The target is a DUF2158 domain-containing protein from Alphaproteobacteria.

Target sequence: MKLAEFKIGSEFTSDGGLWRCTDVGARVVVAIRVDQATITRKSPDEAPSLRTISGRDAEEIGWFDGPPYNVLERVFDEDDQENCKA

Starting nanobody (VHH), numbered sequentially along the chain: QVQLVESGGALVQPGGSLRLSCAASGRTISTYNMRWYRQAPGKEREWVAYINWSGRKTLYEDSVKGRFTISRDDARNTVYLQMNSLKPEDTAVYYCAASLITLGELYDYWGQGTQVTVSS

Co-folded model of the target and the binder:
């Protein structure tokens, strides 16, 4: 994809994952991975657990809400953008 | 810790309305994302609705869009589910859940549920 094709909130594929654009700079795109999430779940009745959940389940609990984001944002330079597909 | 108690479940006729309440205690819910789930007998628990901590973002499961409305009243430490145009397939135990998300971590709390039955 070209830089001008990215829009905040739009989703694209790269590196076998689904990504959501969070910012568009002069030369870079910023995005979060939204096809799944790995979370540490803590409850008063259970020991902490590390889980991988689907992107749909993560969306339903607000995991991808922001800004500010509680997930790592990745920077996509020009080379990375060439591998992105809408 | 947060304790959640749901109330307002009842037997209603198809086309009727109910308002569920989720009263929180132990801590204020003002920083918590709030959710409703339901579980019919013999089925897996399914997500119904979501409201974020600020109240500005809401999401609904497709089968309830336009019929159900989630809301919050942080001054009363309570979350609501307004259910209109009720159908027999809405029959379930309804659960309230509270979530606090910090970097990589989910703190998660659940109520005990309230029964909703839609039948003639």
């Amino acid at each position: 994809m070209k830089l001008a094709e990215f829009k905040i909130g739009s989703e694209f594929t790269s590196d076998g994952g689904l990504w959501r654009c969070t910012d568009v700079g002069a030369r870079v795109v910023v995005a979060i991975r939204v096809d799944q999430a790995t979370i540490t779940r803590k409850s008063p009745d259970e020991a902490p657990s590390l889980r991988t959940i689907s992107g749909r389940d993560a969306e339903e609990i607000g995991w991808f809400d922001g800004p500010p984001y509680n997930v790592l944002e990745r920077v996509f330079d020009e080379d990375d953008q060439e591998n992105c597909k809408a | 810790q947060v304790q959640l108690v749901e109330s307002g479940g009842a037997l209603v006729q198809p086309g009727g309305s109910l308002r569920l309440s989720c009263a929180a205690s132990g801590r204020t819910i003002s920083t918590y994302n709030m959710r409703w789930y339901r579980q019919a007998p013999g089925k897996e628990r399914e997500w119904v609705a979501y409201i974020n901590w600020s109240g500005r973002k809401t999401l609904y499961e497709d089968s309830v869009k336009g019929r159900f409305t989630i809301s919050r009243d942080d001054a009363r430490n309570t979350v609501y589910l307004q259910m209109n145009s009720l159908k027999p397939e809405d029959t379930a135990v309804y659960y309230c859940a509270a979530s606090l998300i910090t970097l990589g971590e989910l703190y998660d709390y659940w109520g005990q549920g309230t029964q909703v039955t839609v039948s003639s």

All structures and binding outcomes here are computed predictions, not measurements.

## Step 1: Y50->N + L103->F

With Y50->N + L103->F in place, predicted binding falls below that of the starting design, which remains the reference. Y50 in CDR2 rests against target I61 and G62 and hydrogen-bonds to D65, while L103 in CDR3 only grazes target N70. The shorter asparagine may not reach the tyrosine's partners, but the variant cannot be placed reliably, and either replacement could be responsible.

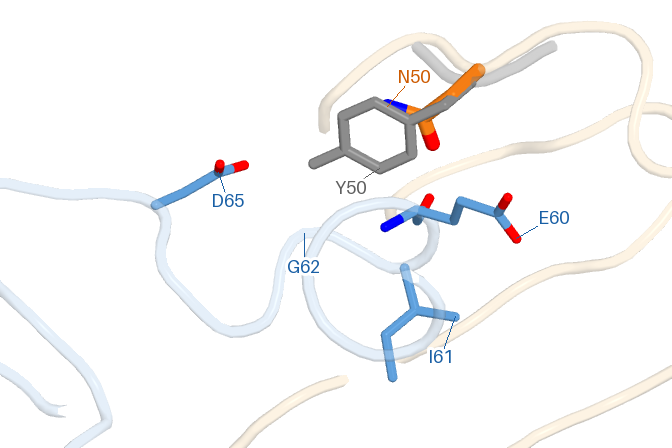
Y50->N beside target E60, I61, G62 and D65, with the old side chain gray, the new one orange and target residues blue. Throughout, dashed lines are the polar contacts of just the one model drawn; only those that persist from model to model count as bonds in the text.

## Step 2: R35->E + L106->Y

The predicted binding verdict on R35->E + L106->Y is worse, so the reference stays. R35 in CDR1 leans on target I61. L106 in CDR3 sits against target I39, R41 and I61, its backbone hydrogen-bonded to T40 and K42. No dependable pose emerges afterward. Glutamate may be unwelcome near target E60, or tyrosine may crowd the backbone pairing.

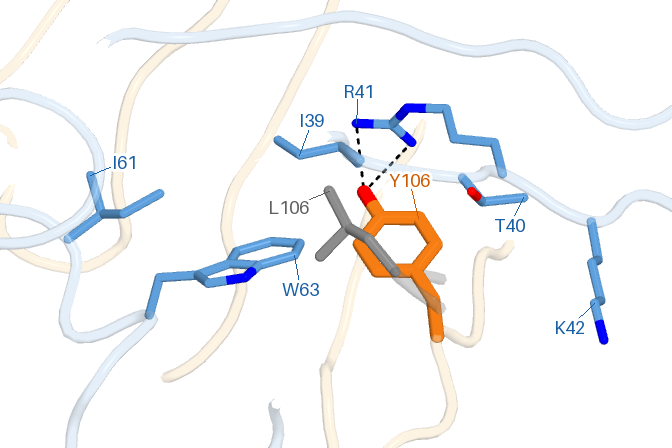
L106->Y among target I39, T40, R41, K42, I61 and W63.

## Step 3: S54->N + L106->I

Binding to the target, given S54->N + L106->I, is predicted to drop, and neither replacement is kept. S54 in CDR2 has no lasting target contact, which puts suspicion on position 106. Isoleucine branches closer to the backbone than leucine and could disturb the pairing with target T40 and K42, though there is no trustworthy model of the variant to confirm it.

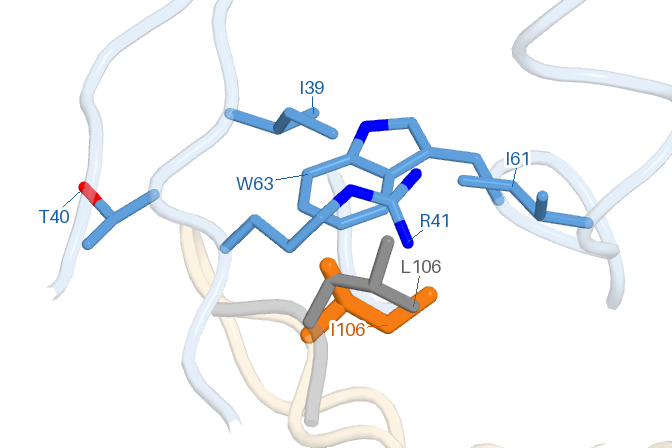
L106->I among target I39, T40, R41, I61 and W63.

## Step 4: D108->E

With D108->E in place, computed binding falls, and the reference holds. D108 in CDR3 forms a salt bridge with target R41 and a backbone hydrogen bond with K42. Glutamate keeps the charge and adds a methylene, so the extra length presumably fits poorly in this version of the loop. Its own contacts are unresolved.

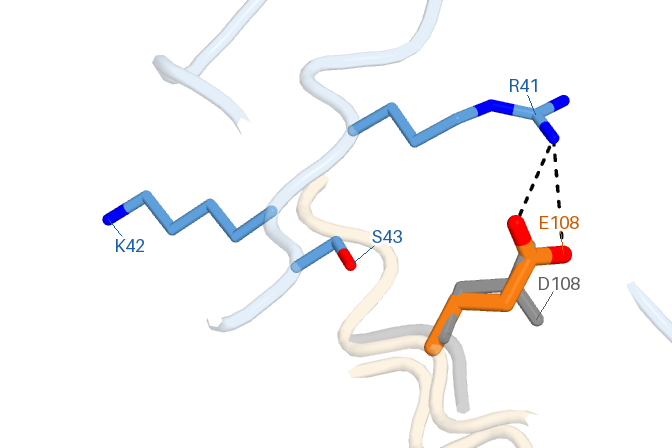
D108->E next to target R41, K42 and S43.

## Step 5: E105->S

The verdict on E105->S is roughly steady predicted binding, so the reference keeps E105. This CDR3 position loses its salt bridge with target K42 but still lies against that lysine. Binder Y107 gains a hydrogen bond to the same K42, and binder I101 loses touch with target G62. Either the salt bridge contributes little or the new bond compensates.

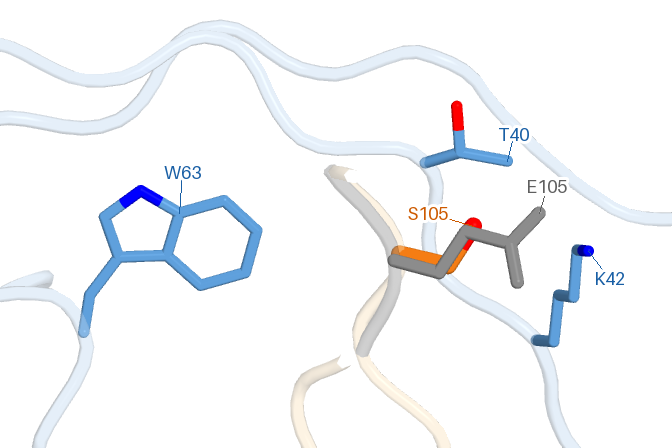
E105->S with target T40, K42 and W63.

## Step 6: N52->V

Modelled binding, given N52->V, drops, and the replacement is discarded. N52 in CDR2 only brushes target D65, and the valine variant has no reliable placement, so the contacts do not explain the loss. Perhaps a polar side chain is better suited to lying near the aspartate, or helps shape the loop.

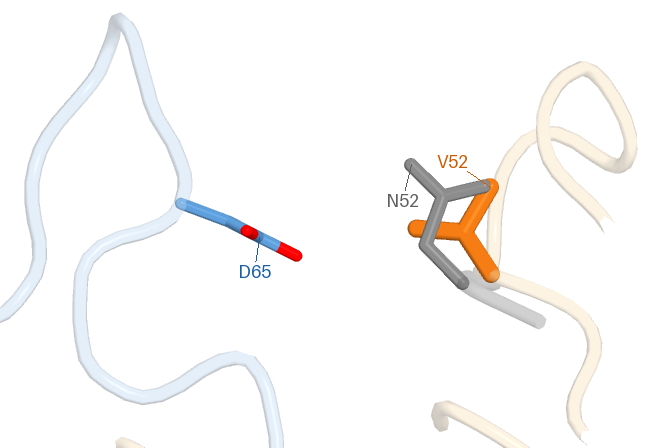
N52->V near target D65.

## Step 7: L59->I + E105->R

With L59->I + E105->R in place, predicted binding falls, leaving the reference unchanged. Binder L59 in CDR2 has just a glancing contact with target E59. Arginine at 105 puts a positive charge where glutamate paired with target K42. Since neutral serine is tolerated there, repulsion is a likelier cause than the missing salt bridge, although the pose is uncertain and L59->I may contribute.

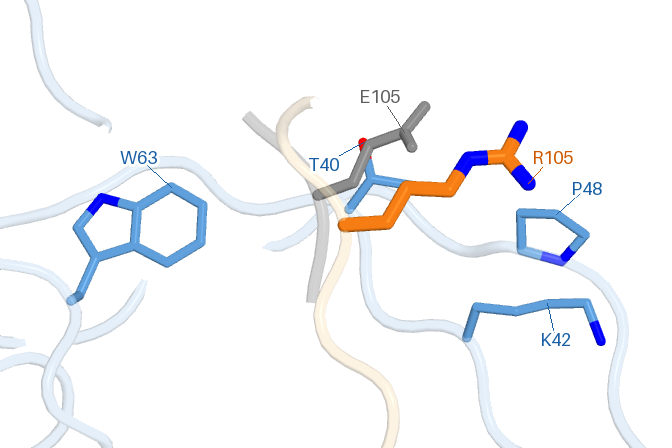
E105->R with target T40, K42, P48 and W63.

## Step 8: R35->K + L103->T

For R35->K + L103->T, the computed binding verdict is worse, and both are dropped. Lysine keeps the charge beside target I61 but lacks arginine's flat guanidinium group. Threonine replaces a leucine that scarcely reaches target N70. The variant yields no convincing complex, and the two effects cannot be separated.

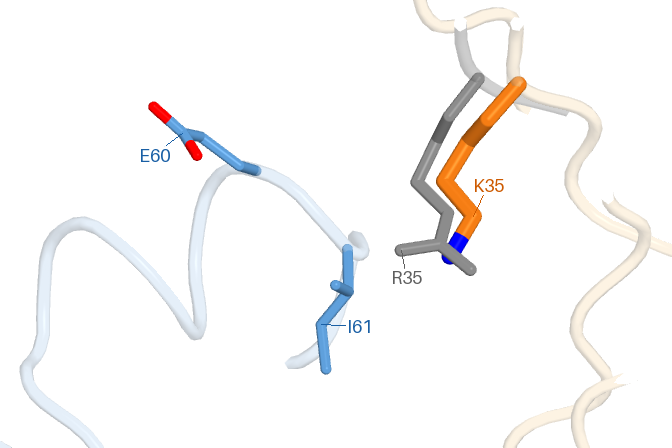
R35->K beside target E60 and I61.

## Step 9: S99->G + D108->E

Binding, given S99->G + D108->E, is predicted to rise, and this variant becomes the reference. Position 99 in CDR3 has no stable target contact before or after. E108 keeps the backbone bond with target K42 but lacks the salt bridge to R41, and binder L106 moves off target I61.

Those losses do not account for a gain. However, D108->E alone does worse in step 4, so G99 makes the difference in this background, possibly by giving the loop enough flexibility to accommodate glutamate.

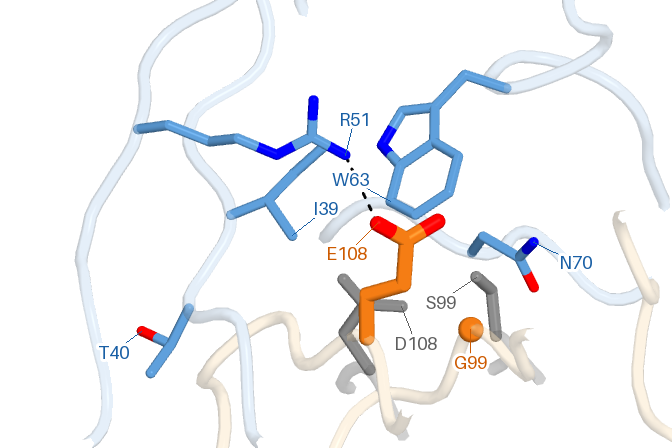
S99->G + D108->E, with the old binder laid onto the new pose, near target I39, T40, R51, W63 and N70.

## Step 10: L106->S

With L106->S in place, predicted binding rises sharply, giving a new reference. Serine retains leucine's backbone bond with target T40, and adds contact with W63 and a hydrogen bond to the N70 backbone. Binder N33 and the backbone of binder G99 also gain hydrogen bonds to target N70, while binder Y50 lets go of target I61 and G62.

A plausible reading is that the small polar side chain lets the binder settle around target N70, so a single replacement brings several residues into play.

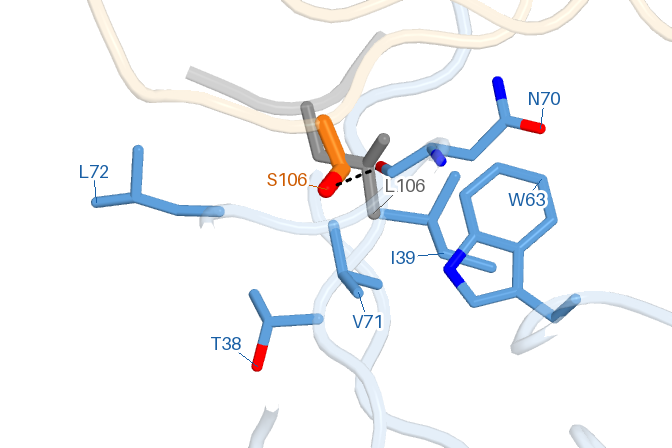
L106->S among target T38, I39, W63, N70, V71 and L72.

## Step 11: T28->S

The predicted binding verdict on T28->S is about steady, and the reference keeps T28. Neither side chain at this CDR1 position engages the target consistently, which fits the removal of a methyl group making little difference.

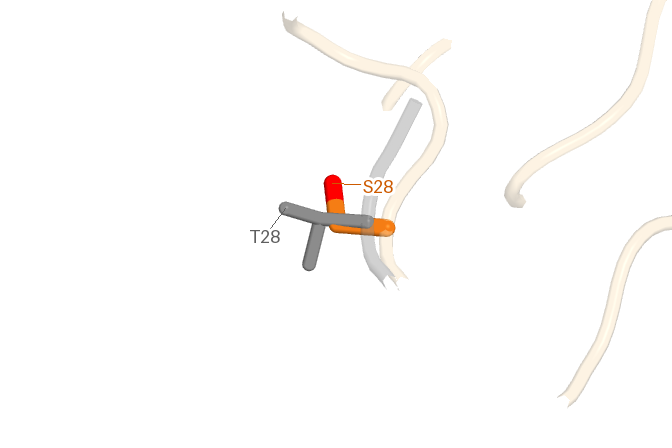
T28->S, with no target residue close enough to draw.

## Step 12: G104->L + E108->Y

Computed binding, given G104->L + E108->Y, drops steeply, so the reference stands. G104 in CDR3 just skims target L72. E108 by now pairs its backbone with target T40 and K42 and lies against W63. The variant has no credible pose. A tyrosine ring could crowd that pairing, or leucine could block a turn that needs glycine.

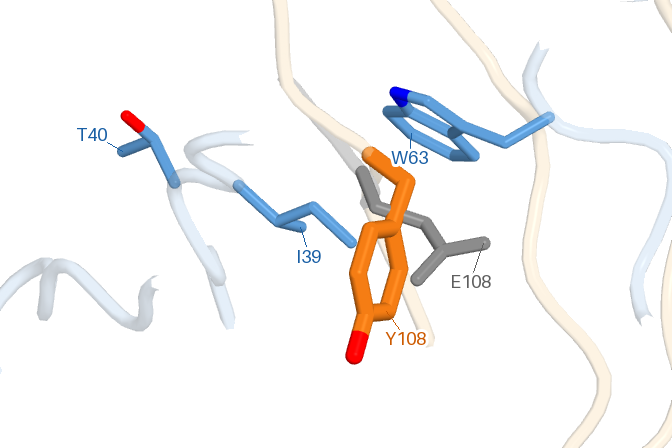
E108->Y beside target I39, T40 and W63.

## Step 13: L59->M + E108->D

With L59->M + E108->D in place, predicted binding falls a long way, and neither is carried forward. Binder L59 sits at the fringe of target E60, I61 and G62, whereas E108 is closely engaged. The shorter aspartate, workable in the starting design, may no longer suit the arrangement beside target W63. The new contacts cannot be established, and methionine may share the blame.

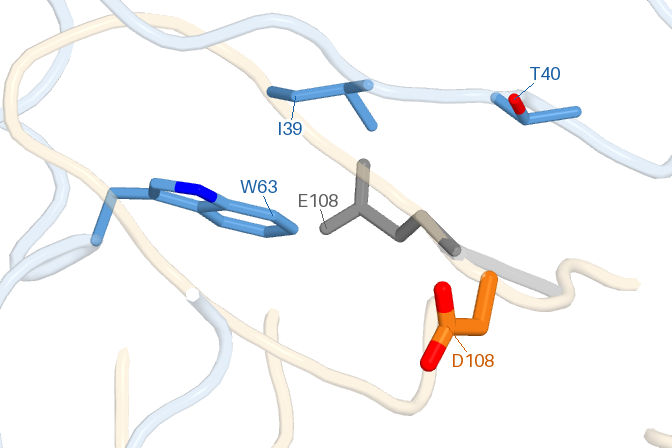
E108->D, with the variant laid onto the earlier design's pose, beside target I39, T40 and W63.

## Step 14: W53->K + S106->L

For W53->K + S106->L, the modelled binding verdict is worse, and the reference is retained. W53 in CDR2 lies against target P68 and hydrogen-bonds to the P67 backbone; lysine holds neither contact. L106 pairs its backbone with target T40 and K42 and touches R41, but gives up serine's contacts with W63 and N70.

The pose shifts. Binder R35 and Y50 return to their starting contacts around target I61, while hydrogen bonds disappear from binder N33 to target N70 and from binder R35 to the target I61 and G62 backbone. This partly reverses step 10, though losing the tryptophan may matter too.

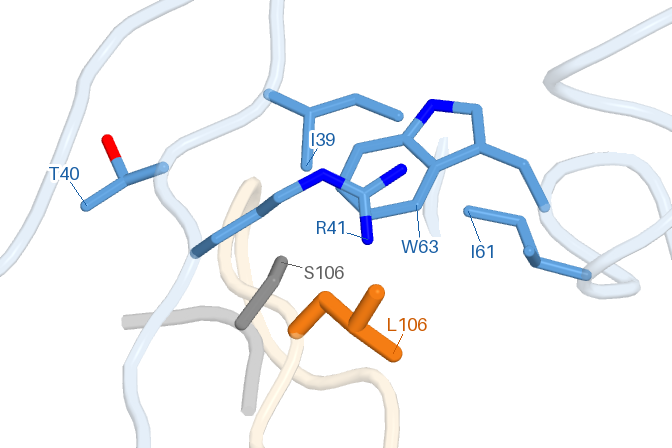
S106->L, with the old binder laid onto the new pose, among target I39, T40, R41, I61 and W63.

## Step 15: T31->D + G99->S

Binding, given T31->D + G99->S, is predicted to rise, and both replacements enter the reference. In CDR1, T31 lightly touches target P68, and D31 has no persistent partner. G99 offers a backbone hydrogen bond to target N70, whereas S99 both bonds to N70 and nestles against target W63.

The contacts point to serine, although D31 is not tested separately. Evidently E108 no longer needs glycine at 99, perhaps because S106 has changed how the loop sits.

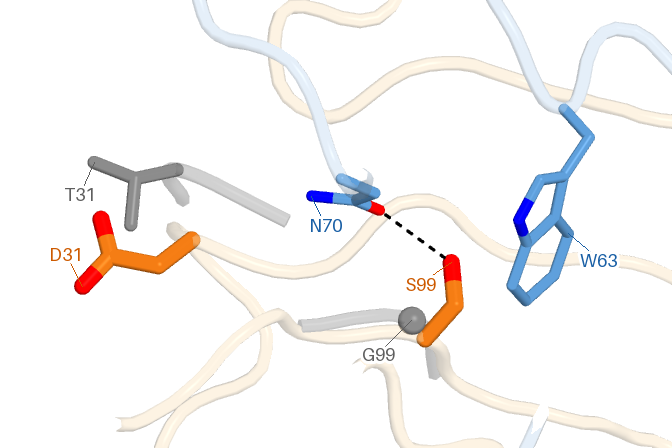
T31->D + G99->S with target W63 and N70.

## Step 16: R35->Y + I101->T

With R35->Y + I101->T in place, predicted binding falls sharply, and the reference stays. R35 hydrogen-bonds to the backbone of target I61 and G62 and rests on W63. Tyrosine touches I61 and W63 and bonds to target N70, but loses those backbone bonds.

In CDR3, I101 covers target N70, V71 and L72. Threonine gives up L72 while adding hydrogen bonds to the backbone of target Y69, N70 and V71. Binder Y50 picks up target G62, and binder E108 trades target W63 for I39. The new polar contacts apparently fail to repay what is lost, perhaps because burying polar groups costs their bonds to water.

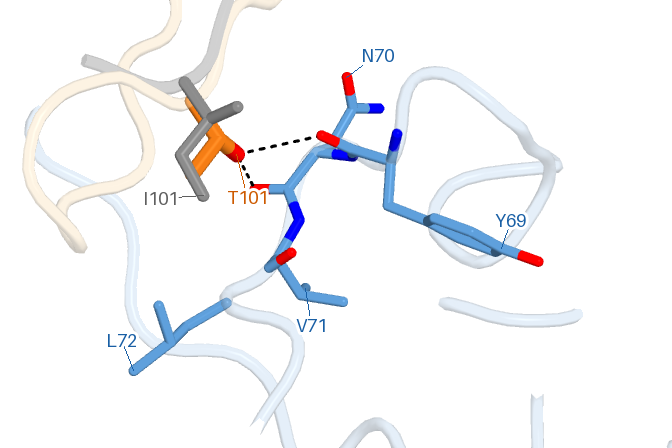
I101->T against target Y69, N70, V71 and L72.

## The final design and what the target favors

The best design is the reference from step 15. It differs from the start by T31->D + L106->S + D108->E, and has far better predicted binding and a confidently modelled interface.

Final sequence: QVQLVESGGALVQPGGSLRLSCAASGRTISDYNMRWYRQAPGKEREWVAYINWSGRKTLYEDSVKGRFTISRDDARNTVYLQMNSLKPEDTAVYYCAASLITLGESYEYWGQGTQVTVSS

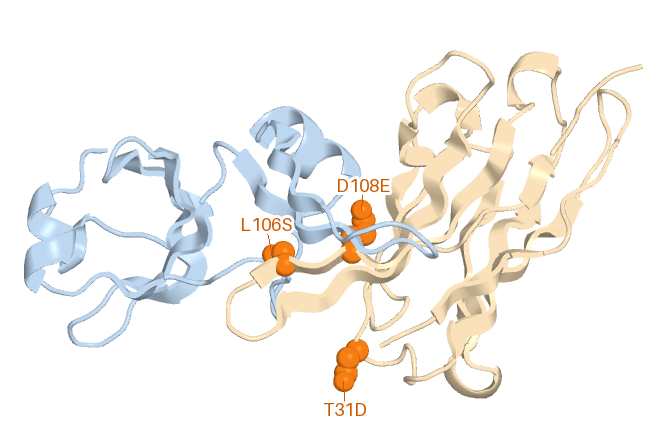
The whole final complex, with the target pale blue, the binder pale orange and side chains that differ from the start as orange spheres.

The predictions favor a binder that pairs its backbone with the target strand at T40 and K42, here through S106, E108 and framework W110, and also engages target W63 and N70. The clearest preference is for small, polar serine over leucine at 106. Alongside it, the models favor glutamate at 108 and serine at 99, both dependent on the surrounding loop, with binder N33 adding a hydrogen bond to target N70.

Paired replacements give more tentative support to arginine at 35 for the target I61 and G62 backbone, hydrophobic isoleucine at 101 for target V71 and L72, tryptophan at 53 for target P68, and tyrosine at 50 for target D65, which also forms a salt bridge with binder K57. Binder positions 28 and 105 tolerate serine where tested. The predictions disfavor valine at 52 and, less certainly, bulky side chains at 104 or 106, an aromatic ring at 108, a negative charge at 35 and a positive charge at 105.